Designing an antibody against a Wenzhouxiangella monooxygenase

The target is an antibiotic biosynthesis monooxygenase from Wenzhouxiangella sp. XN24, possibly just one domain of it. The binder is an antibody Fv, with chains VH and VL each numbered sequentially.

Target sequence: MFGLLGKIIALHGKREALARVLIDGVGGMPGCLSYIVAYDLQDEDALWVTEVWENKESHEASLSVPSVQDAISEGRSLIWTFGERFETTPVGGTVSARLRKAIRKDGPGETAVPMFTPR

Starting design: VH: QVQLVESGPALVKPTQTLTLTCSFSGFSFSTSRVAVSWIRQPPGKALEWLALIEYDDSKLYSSSLKTRLTISKDTSKSQVVLTMTNMDPVDTATYYCARSRRRPGVPGPGLDLWGRGTLVTVSS VL: QPVLTQPPSASGTPGQRVTISCSGSSSKFLLAFISWYQQVPGTAPKLLIYGDSNRASGVPDRFSGSKSATSASLAISGLQSEDEADYYCAAQDPSSNDAWVFGGGTKLTVL

Co-folded model of the target and the binder:
Amino acid sequence: MFGLLGKIIALHGKREALARVLIDGVGGMPGCLSYIVAYDLQDEDALWVTEVWENKESHEASLSVPSVQDAISEGRSLIWTFGERFETTPVGGTVSARLRKAIRKDGPGETAVPMFTPR
Amino acid sequence: QVQLVESGPALVKPTQTLTLTCSFSGFSFSTSRVAVSWIRQPPGKALEWLALIEYDDSKLYSSSLKTRLTISKDTSKSQVVLTMTNMDPVDTATYYCARSRRRPGVPGPGLDLWGRGTLVTVSS
Amino acid sequence: QPVLTQPPSASGTPGQRVTISCSGSSSKFLLAFISWYQQVPGTAPKLLIYGDSNRASGVPDRFSGSKSATSASLAISGLQSEDEADYYCAAQDPSSNDAWVFGGGTKLTVL
């Protein structure tokens, strides 16, 4: 397994739009096991992306997929720059169905997204 | 007036530690979302980025040099300090500090303000 | 890490248009934001272009930048003798913590 942790700094006021593009456009690609976007608590323009892939080759291959390139081009207009980047070797973990509901905004006026917070 | 000024030794012996200071005026980390970078240029050669420090104390280092570099800032003195260990004659270069800042509505950073540079010669 | 490749030299006559290329060796060049710097010999570099195509404050509109998925270009129209300088492209390496990677530079001669 191949892991990434990266900081992205959005243009001022564009962090929410950037998060939406990343979640909708990159998560769920073949070989992507986890793709979590989180806001930085100190910098209102910064977010973090935690990724887990089957292998580094699956991650590299996804960058060449036309739909991913389209999402990158759309998200690129919302990015100021990239911050710190870390590669990891994931050794295990769990993801609950509650996180998937927190990412999805289903139904009009339905439940404001409850933040999934690890205990 | 908005400016950056590098200071430090002109001559360093091999194996010594280089300490450079970037003093800036006309802006501050507390009122601007800026990053300050160090860049060097060996005589007659290309520019090489070394490190940066952001207003929130986040730091990035050149992947090829990171074991030799430490960057820090003193916000109250408007200074950024670079330390480079184990100097070698190949590290002879003009050393610059330069600023980048977030601009509304425009993707991508630029180093929009540079100091005049300081020449550091590493020789026995 | 990606290498930014520039021609080592370029030339033109006053009034002409000159372009300087900057190409990346990595498939991640699409993600890069390109900036361009002018360096007159003996002086510090000066920002010309950032975010691929945006002119820095005080830069004449005869300087322009463009970018594709695999390369970037600086164009100088109405070439003047004062444009004789070294020109550098730069970008972040999104696959590492290198915030700035510079090209090798292009020496522009005005004939």
């Amino acid at each position: 397994m191949f892991g990434l942790l990266g900081k992205i700094i959005a243009l001022h006021g564009k962090r929410e739009a950037l998060a939406r593009v990343l979640i909708d456009g990159v998560g769920g690609m073949p070989g992507c096991l986890s793709y979590i976007v989180a806001y930085d608590l100190q910098d209102e323009d910064a977010l973090w992306v935690t990724e887990v892939w089957e292998n580094k080759e699956s991650h590299e291959a996804s960058l060449s997929v036309p739909s991913v390139q389209d999402a990158i081009s759309e998200g690129r207009s919302l990015i100021w720059t990239f911050g710190e980047r870390f590669e990891t070797t994931p050794v295990g973990g769990t993801v609950s169905a509650r996180l998937r509901k927190a990412i999805r905004k289903d139904g009009p006026g339905e439940t404001a997204v409850p933040m999934f917070t690890p205990r | 007036q908005v400016q950056l000024v590098e200071s430090g030794p002109a001559l360093v012996k091999p194996t010594q530690t280089l300490t450079l200071t970037c003093s800036f005026s006309g802006f501050s980390f507390s009122t601007s979302r800026v990053a300050v970078s160090w860049i060097r240029q060996p005589p007659g050669k290309a520019l090489e980025w070394l490190a940066l420090i952001e207003y929130d104390d986040s730091k990035l280092y050149s992947s090829s040099l990171k074991t030799r570099l430490t960057i820090s800032k003193d916000t109250s003195k408007s200074q950024v300090v670079l330390t480079m260990t184990n100097m070698d004659p190949v590290d002879t270069a003009t050393y610059y500090c330069a600023r980048s800042r977030r601009r509304p509505g425009v993707p991508g950073p630029g180093l929009d303000l540079w100091g005049r540079g300081t020449l550091v010669t590493v020789s026995s | 890490q990606p290498v930014l490749t520039q021609p080592p030299s370029a030339s033109g006559t006053p009034g002409q248009r000159v372009t300087i290329s900057c190409s990346g060796s990595s498939s991640k060049f699409l993600l890069a934001f390109i900036s361009w710097y002018q360096q007159v010999p003996g002086t510090a570099p000066k920002l010309l272009i950032y975010g691929d195509s945006n002119r820095a404050s005080g830069v004449p509109d005869r300087f322009s930048g463009s970018k594709s998925a695999t390369s970037a270009s600086l164009a100088i129209s109405g070439l003047q003798s004062e444009d004789e300088a070294d020109y550098y492209c730069a970008a972040q390496d999104p696959s590492s913590n290198d915030a700035w990677v510079f090209g090798g530079g292009t020496k522009l001669t005005v004939l």

The site spans the target's strand from Trp80 to Arg85, the stretch from Lys7 to His12, an acidic loop from Asp43 to Asp45, and helical residues including Leu63, Ile72 and Arg76. Every structure and binding effect here is computed, and none is measured. Each variant is compared with the working design, the best so far.

What happens with VH Arg102Leu and VL Ser95Gln? Arg102, in CDR-H3, lies against the target's Ile9 and Trp80 and forms salt bridges with Asp43 and Asp45. Ser95 hydrogen-bonds through its backbone to the target's Arg85.

Prediction: The effect is strongly negative, and the variant is dropped. No reliable binding pose emerges. Leucine cannot pair with the acidic loop, a plausible cause, though Gln95 may contribute.

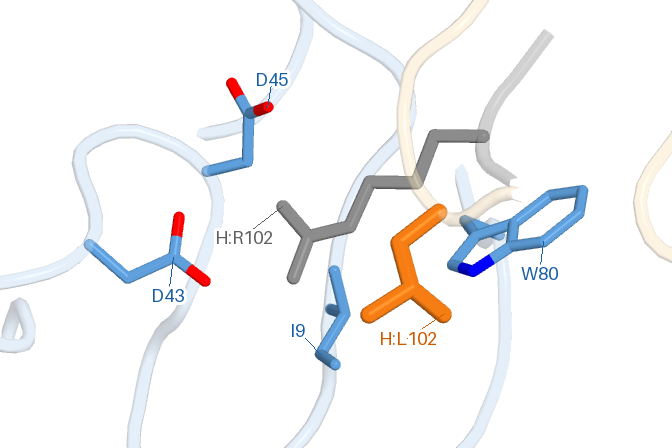
VH Arg102Leu is laid onto the earlier pose, with the old side chain gray, the new one orange, and target residues Ile9, Asp43, Asp45 and Trp80 blue. Dashes in these pictures mark polar contacts in a single prediction; the text follows the consensus of the predictions, so the two can differ.

How do VH Gly105Tyr and VH Pro109Tyr fare? Both sit in CDR-H3, where Gly105 grazes the target's Leu11 and Pro109 rests on Trp80 and Thr81.

Prediction: Modelled binding is reduced, so neither swap stays. Tyr105 reaches the target's His12 and Tyr109 keeps proline's partners, but VH loses polar links to the target's Lys7, Asp43 and Glu44. The bulky rings may shift how VH sits.

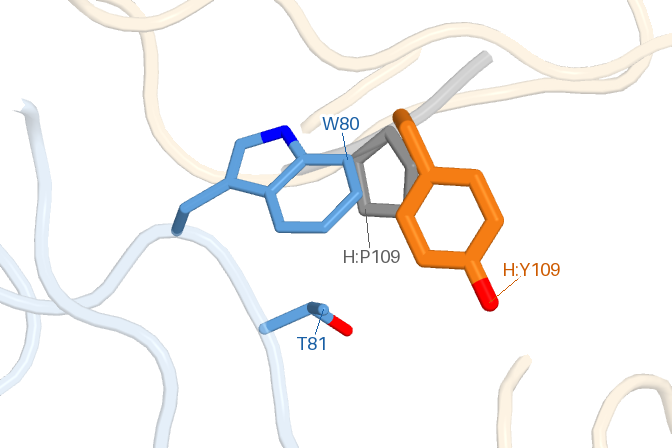
VH Pro109Tyr is shown with target Trp80 and Thr81.

What about VL Asp52Trp with VL Asn97Val? Asp52, in CDR-L2, forms a salt bridge with the target's Arg76. Asn97, in CDR-L3, hydrogen-bonds to the backbone of its Arg85.

Prediction: The pair is predicted to diminish binding and is set aside. Trp52 lies against Arg76 without balancing its charge, and Val97 only brushes Arg85. Nonpolar contact probably fails to repay the lost polar bonds.

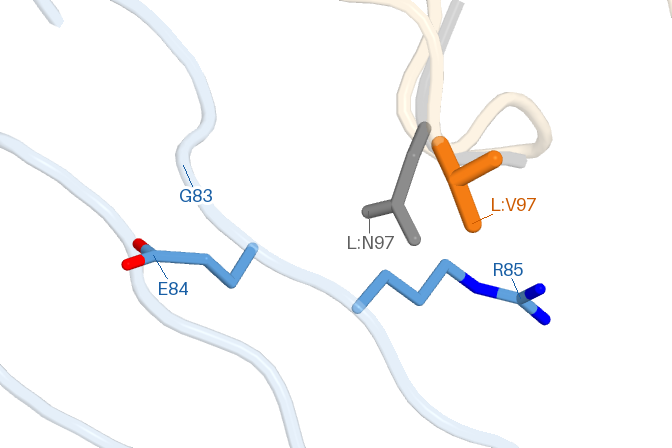
VL Asn97Val appears beside target Gly83, Glu84 and Arg85.

What do VL Phe33Tyr and VL Asn97Thr do? Phe33, in CDR-L1, presses against the target's Arg76 and Ile79, while Asn97 bonds to the Arg85 backbone.

Prediction: Computed binding is greatly reduced, and the starting design stands. The variant has no dependable pose. Tyrosine's hydroxyl may be hard to bury here, or threonine may be too short to replace asparagine.

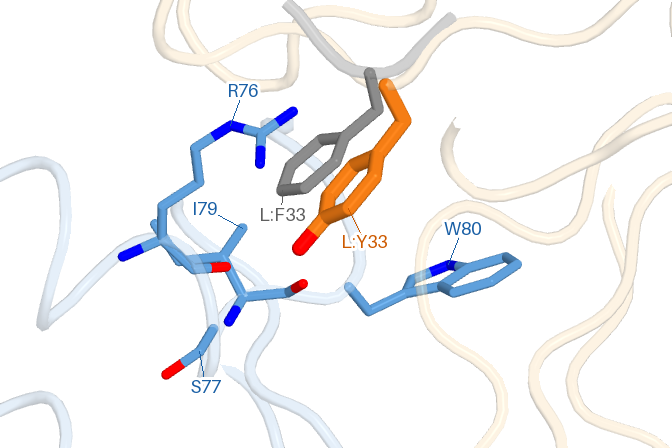
VL Phe33Tyr is laid onto the earlier pose near target Arg76, Ser77, Ile79 and Trp80.

Where do VH Pro107Met and VL Ser95Arg lead? Pro107, in CDR-H3, touches the target's Leu11 and Ser77. Ser95 makes its backbone bond to Arg85.

Prediction: The predicted effect is sharply negative, and both are discarded. With the pose uncertain, contacts offer no explanation. Losing proline may loosen the loop, and a long side chain at VL 95, whether glutamine or arginine, may fit poorly.

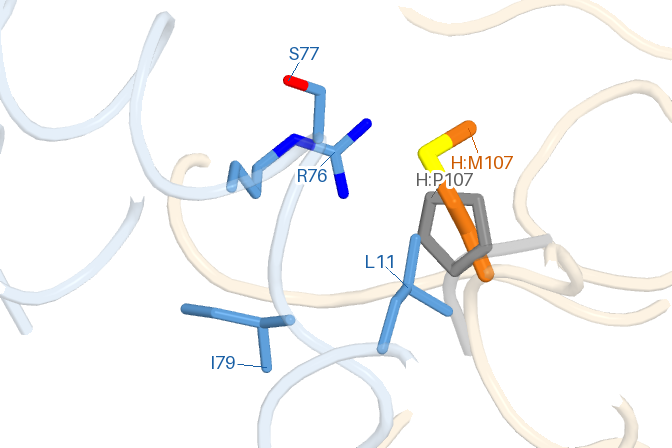
VH Pro107Met is drawn with target Leu11, Arg76, Ser77 and Ile79.

What follows from VH Val106Lys and VL Leu30Phe? Val106 skims the target's Leu11 and Trp80. Leu30, in CDR-L1, leans on the target's Ile72 and bonds through its backbone to Arg76.

Prediction: Predicted binding is improved, and both swaps enter the working design. Lys106 remains peripheral. Phe30 stays on Ile72, and the backbone bond to Arg76 passes to VL Leu31. A broader ring may cover the helix better, though the swaps cannot be judged separately.

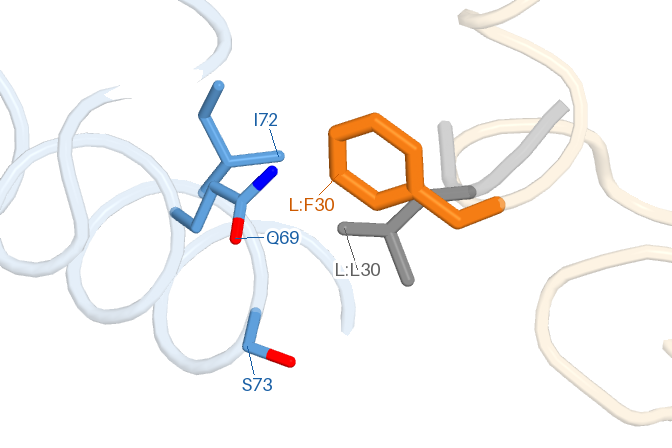
VL Leu30Phe is shown beside target Gln69, Ile72 and Ser73.

What if VL Phe30Leu is paired with VL Pro94Ser? Phe30 lies on the target's Ile72, and Pro94, in CDR-L3, on its Phe82.

Prediction: The effect is negative, so Phe30 and Pro94 remain. Leu30 touches the target's Gln69 and Ile72, but VL Leu31 loses its bond to Arg76. Ser94 leaves Phe82 and just grazes Arg85. Thinner hydrophobic cover at either position could account for this.

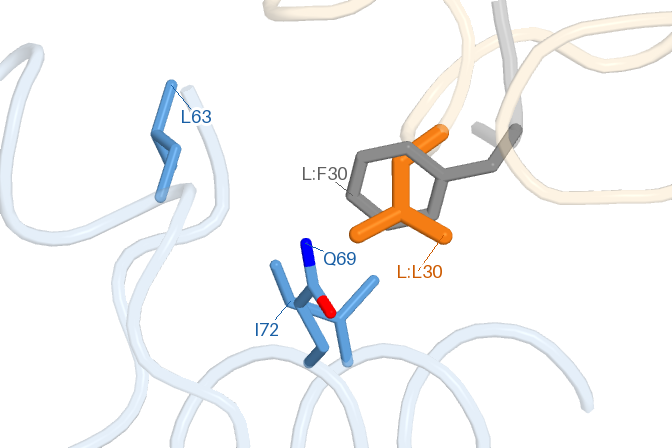
VL Phe30Leu appears with target Leu63, Gln69 and Ile72.

How does the target receive VH Ser58Gln and VL Phe33Glu? Ser58, in CDR-H2, lightly touches the target's Lys7 and Glu84. Phe33 now nestles among its Arg76, Ile79 and Phe82.

Prediction: These swaps are predicted to diminish binding severely and are not kept. No credible pose is found. Although Arg76 is nearby, glutamate would put a charge against hydrophobic residues. Together with the tyrosine variant, this suggests a dislike of polar groups at VL 33, though neither swap is tested alone.

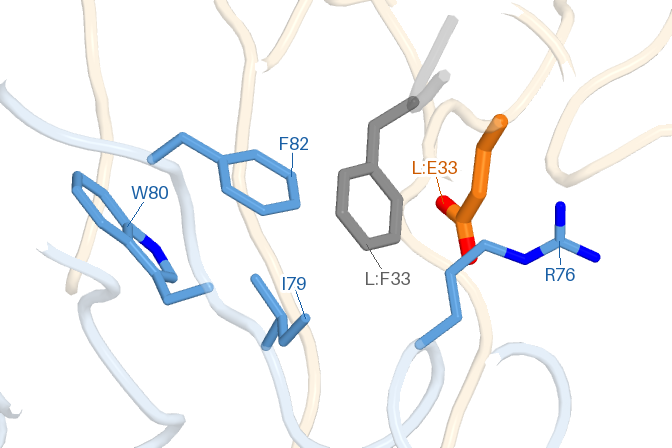
VL Phe33Glu is drawn among target Arg76, Ile79, Trp80 and Phe82.

What comes of VH Lys106Asn and VH Pro109Asn? Lys106 sits at the fringe of the target's Leu11 and Trp80, while Pro109 contacts Trp80 and Thr81.

Prediction: Modelled binding is essentially unchanged, and the working design stays. Asn106 grazes Leu11, Asn109 rests on Trp80, and VH Gly108 adds a backbone bond with the target's Ile79. Neither lysine's charge nor proline's ring seems essential here.

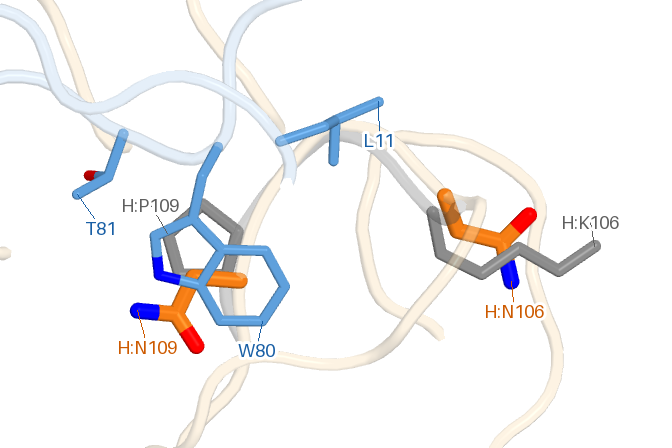
VH Pro109Asn and Lys106Asn are shown with target Leu11, Trp80 and Thr81.

What is the effect of VH Gly108Glu with VL Phe30Gly? Gly108 pairs backbone to backbone with the target's Trp80, and Phe30 covers its Ile72.

Prediction: It is strongly negative, and the variant is dropped. The pose becomes unreliable. Glycine strips away the side chain covering Ile72, while glutamate may crowd the close backbone pairing. Either could be responsible.

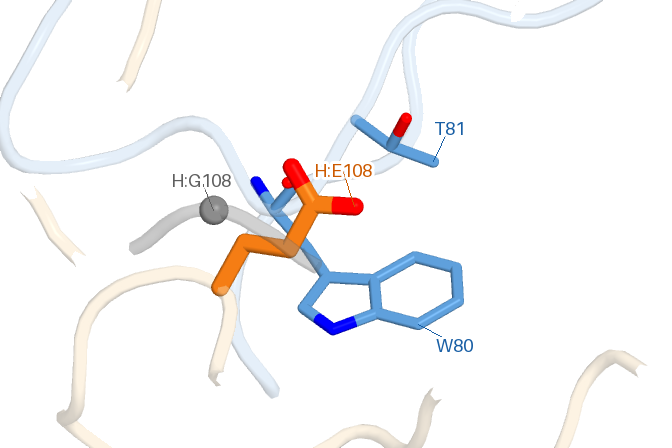
VH Gly108Glu appears next to target Trp80 and Thr81.

And VH Gly108Ser with VL Lys28Arg? Gly108 makes that same backbone bond. Lys28, in CDR-L1, lies on the target's Leu63, near the like charge of Arg85.

Prediction: Predicted binding is much reduced, so neither is retained. Arg28 keeps Leu63 and forms a salt bridge with the target's Glu60. However, Ser108 touches Trp80 without the backbone bond, and VH Pro107 leaves Leu11 and Ser77. Even a small side chain at 108 may distort the loop.

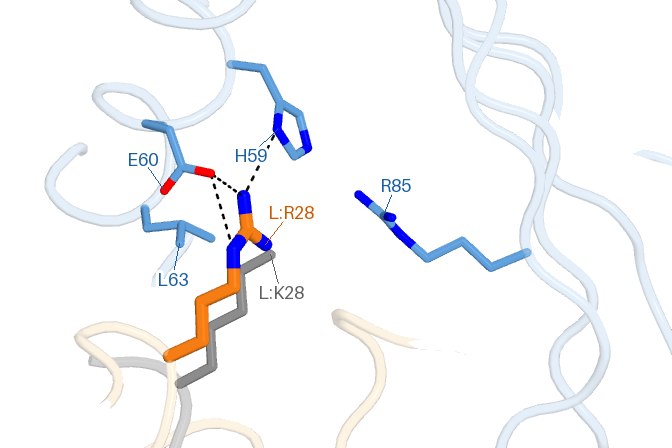
VL Lys28Arg is drawn with target His59, Glu60, Leu63 and Arg85.

What happens with VH Glu54Phe and VH Arg102Lys? Glu54, in CDR-H2, hardly reaches the target's Ile9. Arg102 rests on its Trp80 and bridges to Asp43 and Asp45.

Prediction: The pair is predicted to boost binding greatly, and both join the working design. Phe54 settles against the target's Ile9, Trp80, Thr81 and Gly83. Lys102 gives up Asp43 but keeps Asp45 and Trp80, bonds to the Ala10 backbone, and lies along Leu11 and His12. VH Arg101 gains a backbone bond to Trp80. Probably the ring fills a hydrophobic patch that suits glutamate poorly, while lysine preserves the charge that leucine lacks. Their separate shares are unknown.

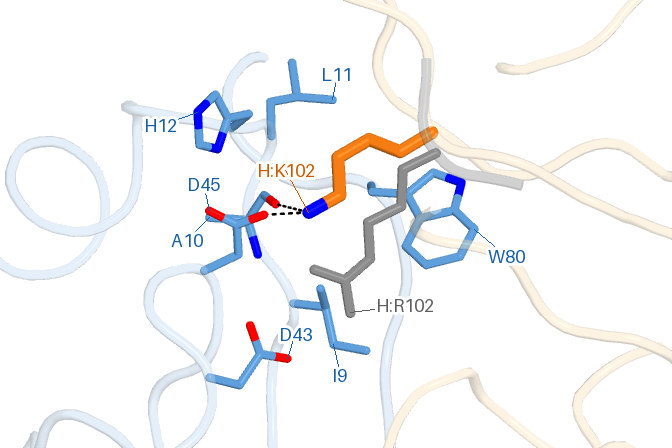
VH Arg102Lys is shown with target Ile9, Ala10, Leu11, His12, Asp43, Asp45 and Trp80.

How do VH Gly108Arg and VH Pro109Phe fare? Gly108 now pairs with the backbone of the target's Ile79 and Trp80, and Pro109 touches Thr81.

Prediction: The predicted effect is heavily negative, and both are rejected. Arg108 bonds to the target's Arg76 backbone and to Trp80, and Phe109 also bonds to Trp80. Yet VH Arg101 loses its Trp80 bond, and Lys102 leaves Leu11 and His12. The added bulk seems to rearrange CDR-H3 at the expense of existing contacts.

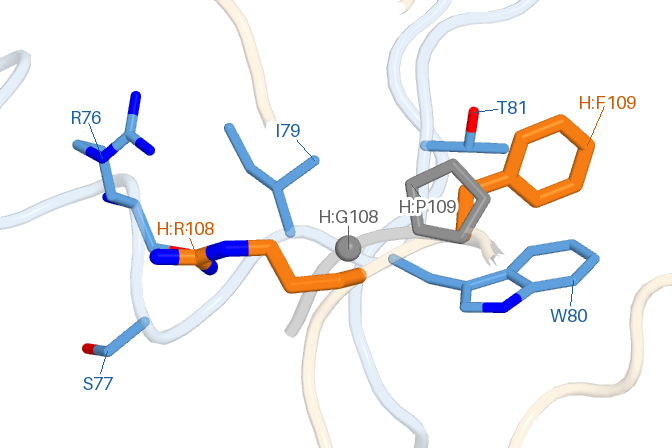
VH Gly108Arg and Pro109Phe appear with target Arg76, Ser77, Ile79, Trp80 and Thr81.

What about VH Asp56Asn and VL Gln92Asn? Asp56, in CDR-H2, forms a salt bridge with the target's Lys7 but sits near its negative Asp43. Gln92, in CDR-L3, bonds to the target's Thr81 and touches Phe82.

Prediction: Computed binding is about the same, and the swaps are not adopted. Asn56 hydrogen-bonds to Asp43, while VH Ser58 bonds to Lys7 and Glu84. Asn92 keeps Thr81 but loses Phe82. Relief from repulsion may offset the lost salt bridge.

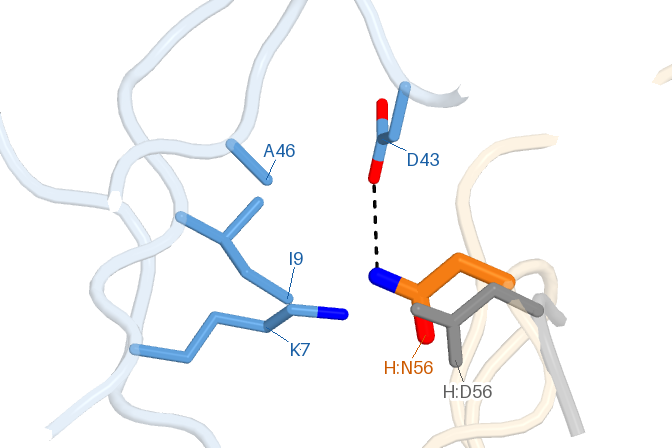
VH Asp56Asn is drawn with target Lys7, Ile9, Asp43 and Ala46.

What does VH Asp56Asn do alongside VL Ser96Thr? Asp56 lies between the target's Lys7 and Asp43, and Ser96 only brushes its Arg85.

Prediction: Predicted binding is again effectively unchanged, and the working design stays. Asn56 and VH Ser58 make the same new hydrogen bonds, and Thr96 remains marginal. Position 56 appears to accept either the acid or its amide.

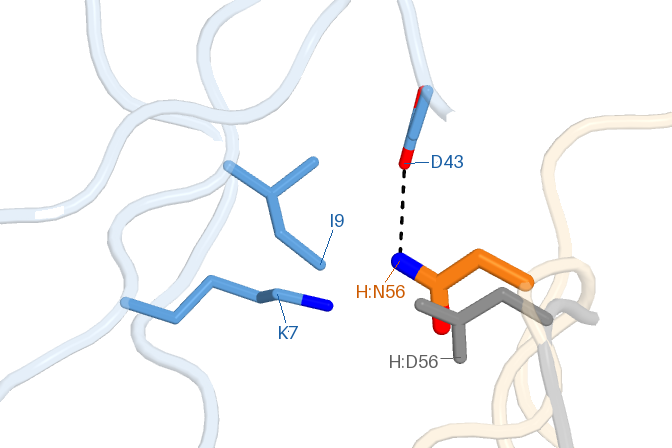
VH Asp56Asn is shown beside target Lys7, Ile9 and Asp43.

The best design overall carries VH Glu54Phe, Arg102Lys and Val106Lys with VL Leu30Phe. Its modelled interface is confident, and its predicted binding is greatly improved over the start.

Final design: VH: QVQLVESGPALVKPTQTLTLTCSFSGFSFSTSRVAVSWIRQPPGKALEWLALIFYDDSKLYSSSLKTRLTISKDTSKSQVVLTMTNMDPVDTATYYCARSRKRPGKPGPGLDLWGRGTLVTVSS VL: QPVLTQPPSASGTPGQRVTISCSGSSSKFFLAFISWYQQVPGTAPKLLIYGDSNRASGVPDRFSGSKSATSASLAISGLQSEDEADYYCAAQDPSSNDAWVFGGGTKLTVL

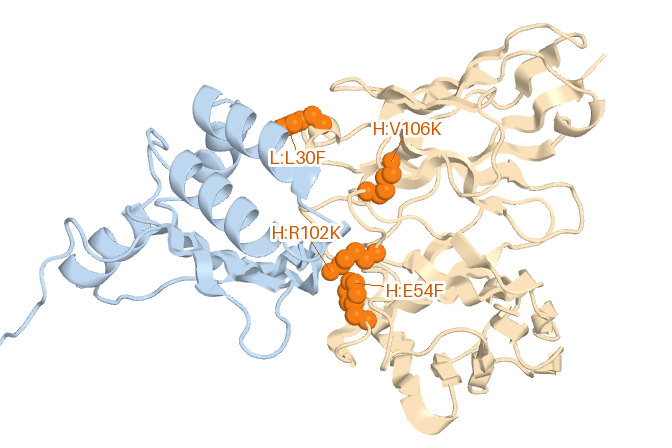
The whole final complex shows the target in pale blue, the binder in pale orange, and side chains that differ from the start as orange spheres.

What, then, does this target want? Since the swaps come in pairs, each preference is an inference. The predictions favor phenylalanine at VH 54 over the target's Ile9 and Trp80, at VL 30 against Leu63 and Ile72, and at VL 33 among Arg76, Ile79 and Phe82. They favor positive side chains at VH 33 and 102 facing the acidic loop, and aspartate at VL 52 facing Arg76. They also favor keeping VH Pro107 and Gly108 for a close fit along the target's backbone, and VL Pro94, Ser95 and Asn97 beside Phe82 and Arg85.

VH 56 and 106 look more tolerant. The predictions argue against any side chain at VH 108, aromatic bulk at VH 109, polar groups at VL 33, long side chains at VL 95, and trading well-matched salt bridges for hydrophobic contact.